# Nanobody binding to ribosomal protein mL53

The target is vertebrate mL53, a protein of the large subunit of the mitochondrial ribosome. The site addressed here spans a helix, neighboring strands and two loops, and the binder is a 123-residue nanobody (VHH).

Target sequence: MAASAAQVVLKTVKSISVRFCPFESNVRATREFLYAVSSSRARSSNINCDVTVDVKHDKSEPVINIIFGDGDRLVMKGAHLTTGEMLSAFNSRCIAKNQKVEEGTKK

Starting binder sequence: ELQLVESGGGLVQAGGSLTVSCAASGFTISDIDMGWSRQAPGKERELVAAIKPSGSTFYADTVKGRFTISRDNAKNTLYLQMNSLKPEDTAMYYCAAFRVTKFPRVIRTRVYWGQGTQVTVSG

Structure prediction before any mutation:
Amino acid sequence: MAASAAQVVLKTVKSISVRFCPFESNVRATREFLYAVSSSRARSSNINCDVTVDVKHDKSEPVINIIFGDGDRLVMKGAHLTTGEMLSAFNSRCIAKNQKVEEGTKK
Amino acid sequence: ELQLVESGGGLVQAGGSLTVSCAASGFTISDIDMGWSRQAPGKERELVAAIKPSGSTFYADTVKGRFTISRDNAKNTLYLQMNSLKPEDTAMYYCAAFRVTKFPRVIRTRVYWGQGTQVTVSG
Repeated sequence: MAASAAQVVLKTVKSISVRFCPFESNVRATREFLYAVSSSRARSSNINCDVTVDVKHDKSEPVINIIFGDGDRLVMKGAHLTTGEMLSAFNSRCIAKNQKVEEGTKK
Repeated sequence: ELQLVESGGGLVQAGGSLTVSCAASGFTISDIDMGWSRQAPGKERELVAAIKPSGSTFYADTVKGRFTISRDNAKNTLYLQMNSLKPEDTAMYYCAAFRVTKFPRVIRTRVYWGQGTQVTVSG
């Protein structure tokens, strides 16, 4: 039984790109992460965040590439991470960056 | 409602040819990624061929040059033409569809599978 969905806030996120092979067995966590970051609540937290899907059929492992507004980058290899692990890594960075924005960084 | 119905499987001699078909309803096959997978007894399901909306195709190394994926948009039907068949090609063949639905604030992805059609290559 999965825990309740994490609350995703995209305020500090510029773009999220998800590349995967949908007919392979190693993509469940990647699909779940994609759904979480594209939910109505997540999207409304930053309407300018670009979320894209790149579908492959070459057996390449799933890759999630995130670019933050401050230029920082997070790359996650989805074949070896659970949905919870991906959300935790993503959310902790979003929280840390949001704190710096609130501490006086304009814009 | 999305449905995928495979047909055209059967028994064929080694070296022979066979075409399997997948009739799709509930969506337009040219709008999404479509594919053929197969599962032999005791083996994992393996993607054999795929076709993108652009018409770009993929083939597994084990079937390149022998198999051709195609679609007939007027009939909303996906095909796999299999030539130079080998006993190793014996498997249940499944039609697959990958749908991405974009609402203003939501991206949903879904994979659909048919029930399969058996291809048996003897000799």

Residues are numbered sequentially along each chain, not by an antibody scheme. In the starting model, the binder's CDR3 runs along the target helix around Y35 and S38 and joins framework residues around target F23, while CDR1 and CDR2 meet target V55, H57 and D58.

All structures and binding changes described here come from computation, not from laboratory measurement. Each candidate is made from the best design so far, and its mutations are carried forward only where stated.

## The contacts around target F23 and H57

The first candidate carries G35F in CDR1, where the glycine only grazes target F23. Benchmarked against the starting design, it ranks far lower for predicted binding. No reliable bound arrangement emerges. Glycine has no side chain, so a likely explanation is that a phenyl ring takes up space that target F23 needs.

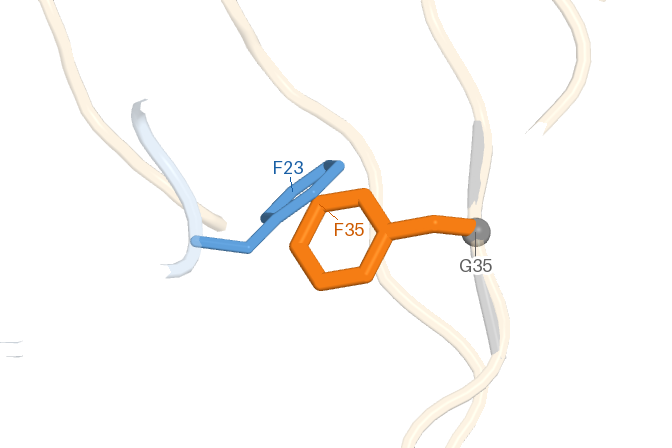
G35F overlaid on the earlier design's pose near target F23, with the old side chain in gray, the new one in orange and target residues in blue. Each close-up shows one of several predicted models, with close polar atoms joined by dashes; the description keeps to bonds found in a majority of the models.

F98A removes a CDR3 ring that rests against target F20, P22, F23 and V55. With this mutation, the binder is expected to bind less tightly. Alanine still reaches P22 and F23 but loses F20 and V55, and binder T109 picks up a contact with F20. A lone methyl group probably fills too little of this hydrophobic patch.

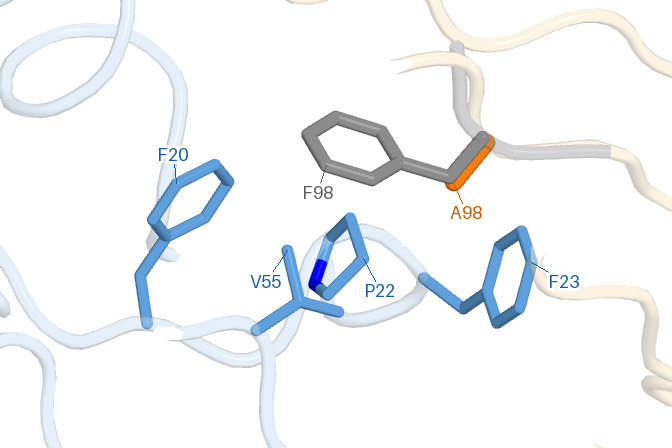
F98A beside target F20, P22, F23 and V55.

The next candidate combines D33P in CDR1 with F103V and V106P in CDR3. Binder D33 lies against target V55 and H57 and hydrogen-bonds to H57, F103 has no consistent partner, and V106 touches target S40. Carrying all three, the binder is predicted to attach far less firmly. Its placement on the target becomes uncertain. Loss of the aspartate's hydrogen bond is a plausible cause, although this candidate alone cannot separate the mutations.

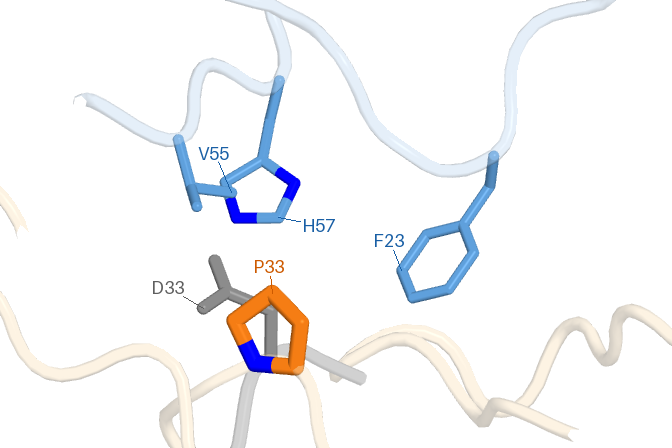
D33P with target F23, V55 and H57.

D33P is then made alone, replacing the same partner of target V55 and H57. Against the best design so far, this variant ranks far lower for computed binding, again without a dependable pose. The mutation is therefore enough by itself to cause a large loss. Proline's side chain cannot hydrogen-bond to the histidine, and its ring may also distort the CDR1 backbone.

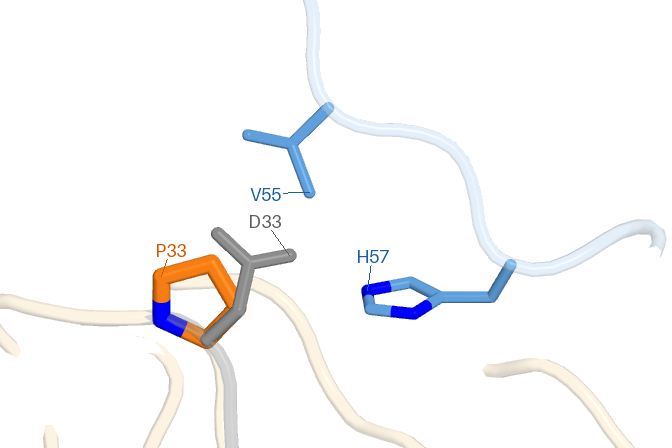
D33P laid onto the earlier design's pose, next to target V55 and H57.

## CDR2 and the target's H57–D58 loop

F58Q in CDR2 comes together with F98Y and R105K in CDR3. Binder F58 sits against target H57 and D58, F98 covers the hydrophobic patch around target F23, and R105 lies alongside target R43. With these mutations, the binder is expected to bind much less tightly. The modelled complex is too uncertain to show new contacts. Losing the ring at 58 or burying a hydroxyl at 98 could each be costly, and an effect of the lysine cannot be excluded.

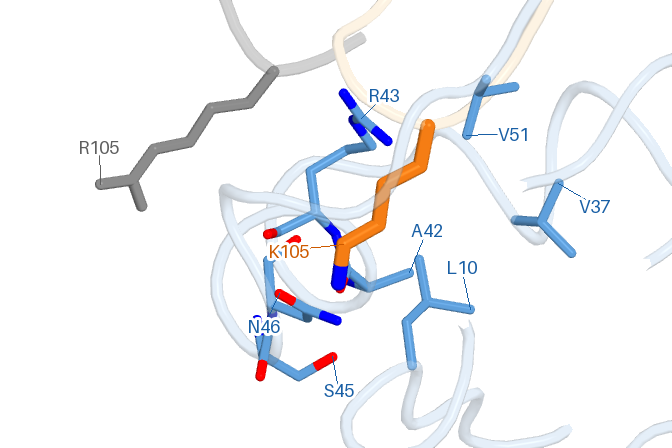
R105K overlaid on the earlier design's pose, with target residues including V37, A42, R43 and V51.

F58D changes only the binder ring that covers target H57 and D58. Carrying it, the binder is predicted to hold the target far less firmly, and it finds no well-defined position. Aspartate probably does harm both by removing a flat surface against the histidine and by bringing a negative charge near target D58.

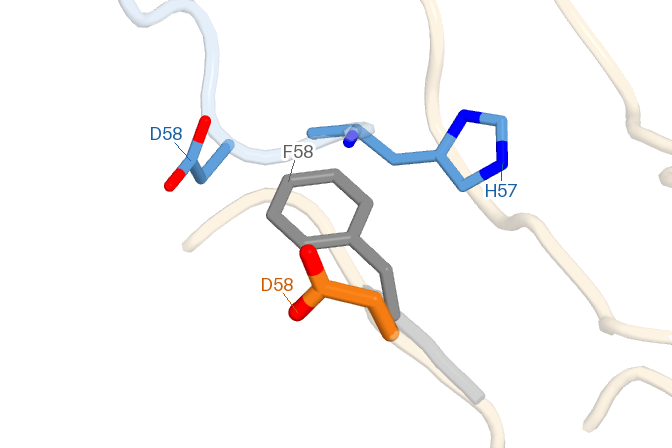
F58D on the earlier design's pose, beside target H57 and D58.

Another candidate joins F58N to the CDR3 mutations A97K and T109I. Besides the ring on target H57 and D58, this replaces an alanine that skims target F23 and a threonine in light contact with target R31 and L34. Benchmarked against the best design so far, it ranks far lower for predicted binding. No trustworthy pose results. Every candidate so far that lacks F58 has fared badly, which suggests that the ring matters, though either CDR3 mutation could contribute here.

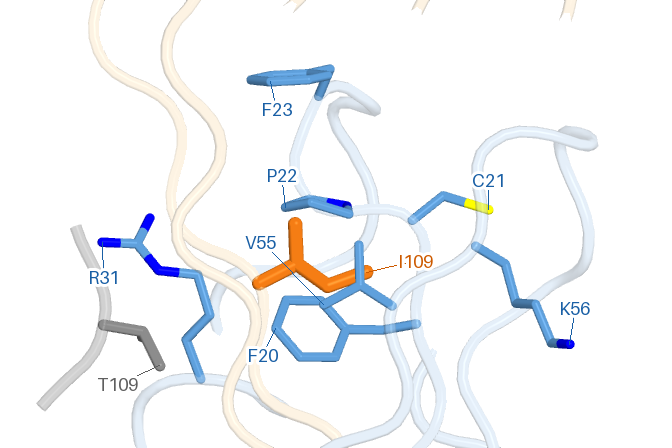
T109I placed on the earlier design's pose, with target residues including F20, P22, F23 and R31.

## CDR3 along the target helix

V106P is now made alone, at the CDR3 valine that touches target S40. With V106P, the binder is expected to bind much more tightly, and this becomes the best design so far. The proline lies against target Y35 and S39 instead, and neighboring binder I107 gains a contact with target L34. Proline restricts the backbone and may hold the loop in a shape that fits the helix. In the earlier triple mutant, D33P presumably masked any such benefit.

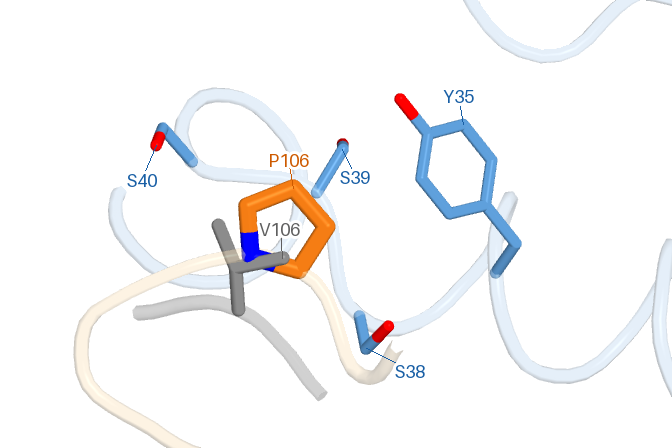
V106P with target Y35, S38, S39 and S40.

P106N, I107F and R110H then alter this stretch of CDR3 together. Binder P106 contacts target Y35 and S39, and R110 brushes target R31. Binder I107 nestles among target L34, S38, V51 and V53, with a backbone hydrogen bond to S38. Carrying these mutations, the binder is predicted to attach about as firmly, and they are not kept.

Asparagine retains only the S39 contact, phenylalanine keeps the isoleucine's partners and backbone bond, and histidine stays marginal. Elsewhere, binder F98 gains target V53 while binder V111 loses target P22. Position 107 seems able to hold a larger hydrophobic group, although gains and losses may be cancelling.

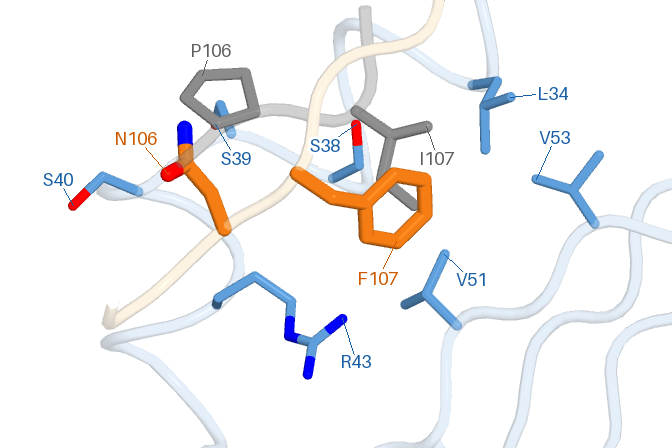
I107F and P106N among target residues including L34, S38, S39, V51 and V53.

## The binder surface facing target F23, V55 and H57

A50K lengthens a small CDR2 residue that sits directly against target H57. Compared with the best design so far, the variant ranks far lower for modelled binding. It has no credible bound pose, probably because the histidine leaves little room for a long side chain, particularly a charged one.

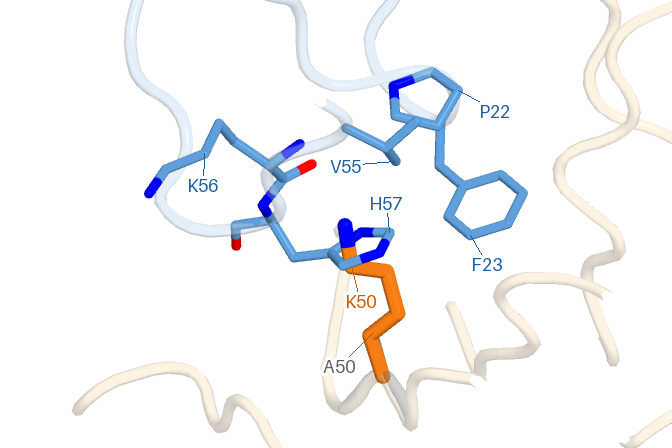
A50K overlaid on the earlier design's pose, with target P22, F23, V55, K56 and H57.

A50L puts an uncharged side chain in place of the same alanine next to target H57. With leucine, the binder is expected to bind far less tightly, and its placement is again unresolved. Since charged and hydrophobic replacements both fare badly, size is the likelier problem.

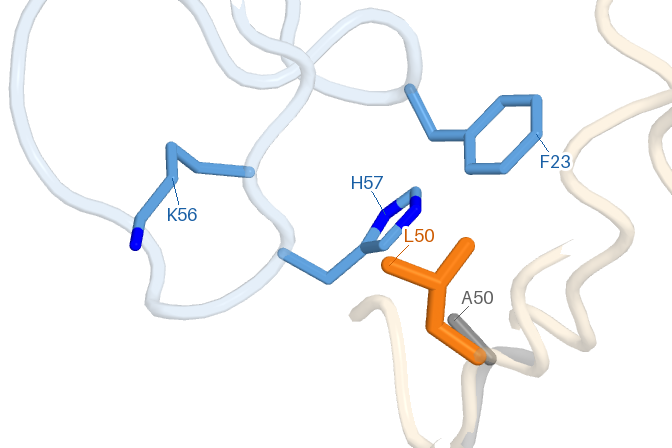
A50L on the earlier design's pose, near target F23, K56 and H57.

F98V swaps the CDR3 ring on target F20, P22, F23 and V55 for a small, branched side chain. Carrying F98V, the binder is predicted to attach more firmly, so the mutation joins V106P in the best design so far. Valine keeps P22 and F23. Binder T109 gains target F20 and binder R105 gains target S38, while binder D33 loses target V55.

Alanine at 98 touched the same target residues and ranked lower, so those contacts do not explain the difference. Valine may fill the space or support the backbone better than alanine, but it is also tested with P106 present, which alanine was not.

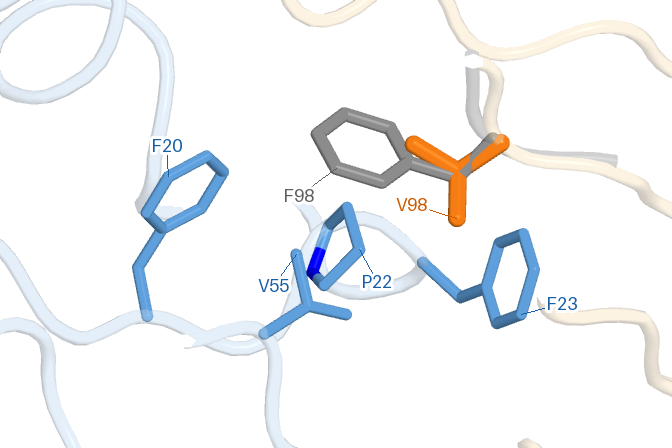
F98V beside target F20, P22, F23 and V55.

D33S removes the charge from the CDR1 residue that touches and hydrogen-bonds to target H57. Benchmarked against the best design so far, it ranks far lower for predicted binding. Serine preserves both interactions, but its surroundings shift. Binder K52 gives up its hydrogen bond to the backbone of target V55 and leans on H57, and binder L47 moves from target H57 to K59. Target F23 gains binder A50 and loses binder V111. A hydrogen bond alone thus appears insufficient, and aspartate's charge or shape may keep this region aligned.

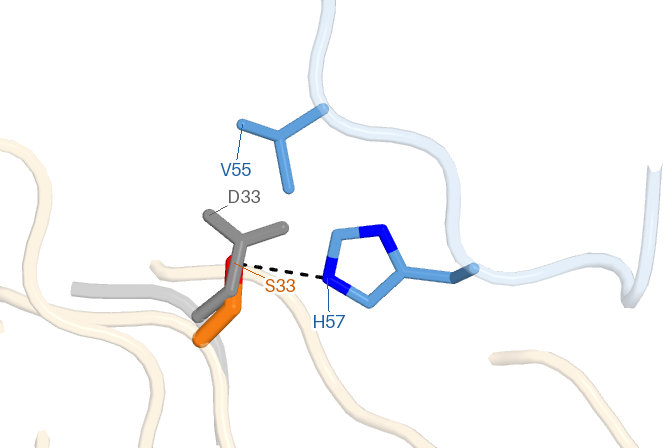
D33S with target V55 and H57.

A97R replaces the CDR3 alanine that makes only glancing contact with target F23. With arginine there, the binder is expected to bind much less tightly, and no convincing complex forms in the model. This agrees with the earlier candidate containing A97K and suggests that a long, positive side chain disrupts the base of CDR3.

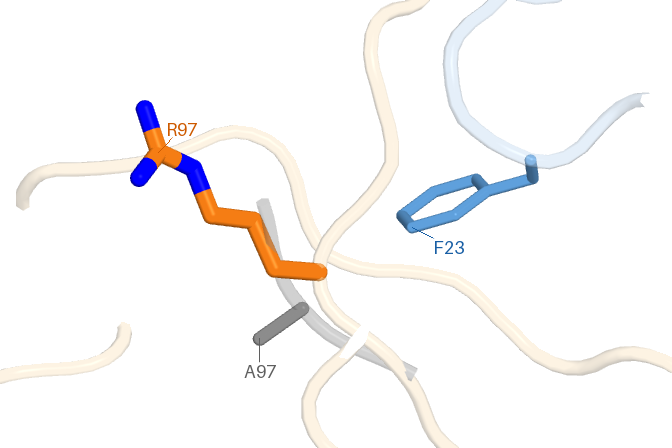
A97R laid onto the earlier design's pose, near target F23.

G35R in CDR1 is combined with R108L and R110K in CDR3. Binder G35 and R110 lie just within reach of target F23 and R31, respectively, while R108 rests on target Y35. Carrying this set, the binder is predicted to attach far less firmly. Its pose is too uncertain to interpret. Crowding at binder position 35 would fit the G35F result, but the other mutations may share responsibility.

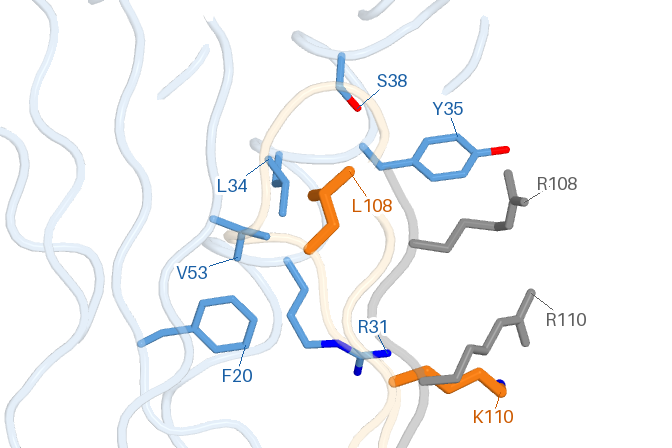
R108L and R110K on the earlier design's pose, with target residues including R31, L34, Y35 and S38.

## The rim of the interface and nearby positions

F103T changes a CDR3 ring that has no persistent contact with the target. Against the best design so far, the variant ranks about equally for computed binding and is not carried forward. Threonine finds no regular partner either, as might be expected of a position that is mostly exposed to solvent in this design.

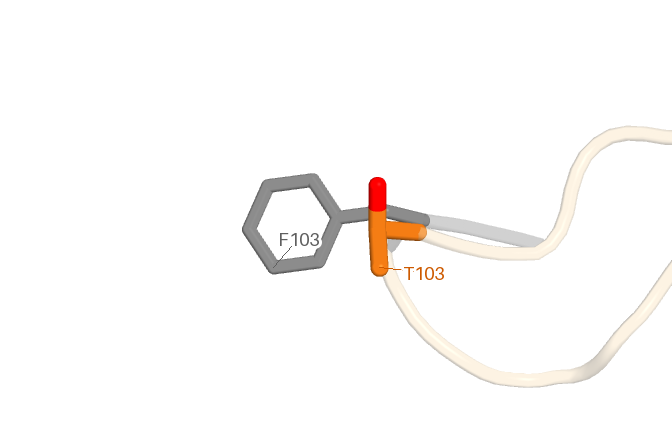
F103T, with no target residue near enough to be drawn.

The next candidate pairs K52E in CDR2 with V98F and R110Y in CDR3. Binder K52 hydrogen-bonds to the backbone of target V55, V98 touches target P22 and F23, and R110 grazes target R31. With these mutations, the binder is expected to bind more tightly, and all three enter the best design so far.

The restored F98 regains target F20 and V55. Glutamate lacks the lysine's hydrogen bond and only skims V55 and H57, while tyrosine remains at the fringe of R31. Binder F103 now reaches target R43, and binder R105 adds target S39 and S40, whereas binder T109 and V111 lose target F20 and P22, respectively. A better seating of CDR3 could explain the gain, but no single mutation can be credited.

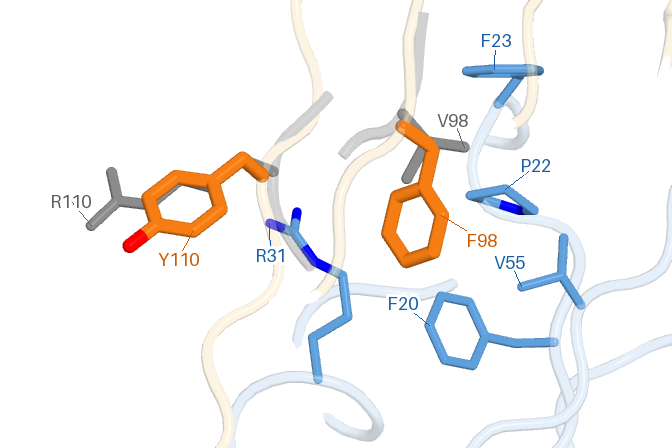
V98F and R110Y with target F20, P22, F23, R31 and V55.

K102R exchanges one positive CDR3 residue for another, at a position in faint contact with target V51, T52 and V53. Carrying K102R, the binder is predicted to attach with about equal firmness, so lysine stays. Arginine only brushes V53, and binder R105 loses target S39. Neither side chain seems to engage the strand enough to matter.

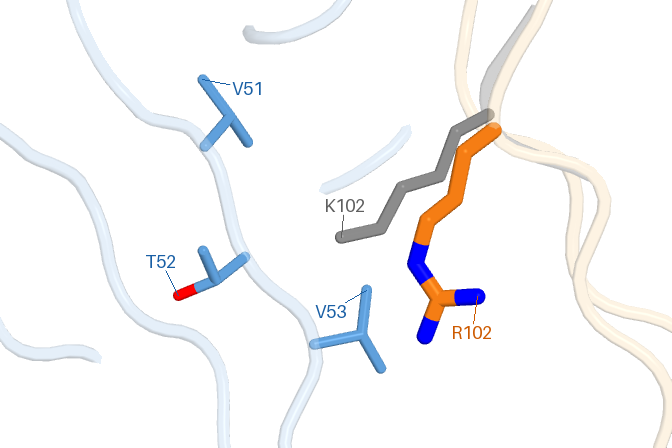
K102R beside target V51, T52 and V53.

F58L in CDR2 is combined with A96H and R105P in CDR3. Binder F58 covers target H57, and A96 adjoins target F23. Binder R105 stretches across target S38, S39, S40 and R43, close to the positive charge of R43. Benchmarked against the best design so far, this candidate ranks far lower for predicted binding and yields no reliable pose. Any relief of charge repulsion is apparently outweighed, perhaps by the lost ring, crowding at F23 or a proline-imposed bend in CDR3.

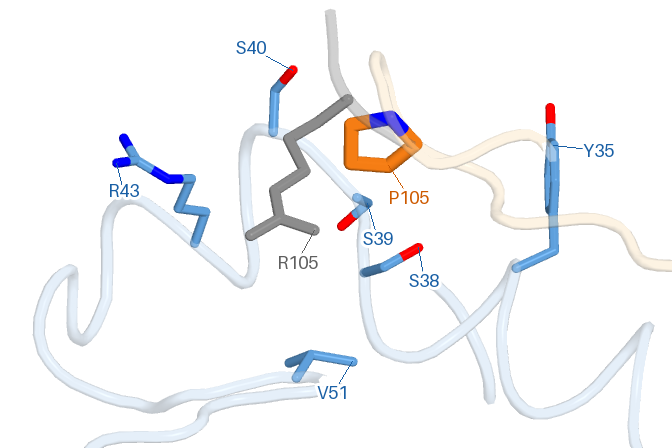
R105P overlaid on the earlier design's pose, with target residues including S38, S39, S40 and R43.

## The interface as a whole

The best design overall carries K52E, V106P and R110Y, with position 98 back at its starting phenylalanine. It ranks far above the starting design for predicted binding, and its interface is modelled with confidence.

Final binder sequence: ELQLVESGGGLVQAGGSLTVSCAASGFTISDIDMGWSRQAPGKERELVAAIEPSGSTFYADTVKGRFTISRDNAKNTLYLQMNSLKPEDTAMYYCAAFRVTKFPRPIRTYVYWGQGTQVTVSG

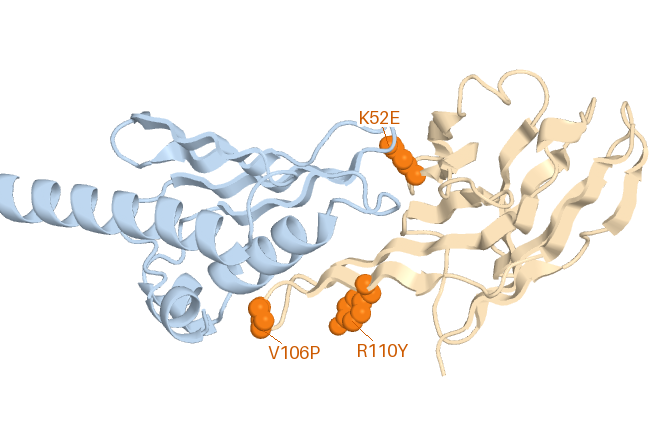
The whole final complex, with the target in pale blue, the binder in pale orange and the side chains that differ from the start as orange spheres.

The predictions favor a binder that surrounds target F23 with hydrophobic residues, here L47, A96, F98, V111 and W113. Position 98 works with phenylalanine or valine, while alanine does worse in the starting background. At target H57, they favor aspartate at binder position 33, a small residue at 50 and, on less complete evidence, an aromatic ring at 58.

Along the target helix, the clearest predicted gain comes from proline at binder position 106. Beside it, a large hydrophobic residue at 107 reaches target L34 and V51 and makes a backbone hydrogen bond to S38. In the final model, binder R105 and R108 also lie against this region, and T109 hydrogen-bonds to target R31. Binder E52 and Y110 are supported only in combination, while positions 102 and 103 tolerate the single mutations tried.

The predictions argue against bulky side chains at binder positions 35, 50 and 97, proline or serine at 33, and aspartate at 58. They favor keeping the small residues near target F23 and H57 small, even where those residues make little contact themselves.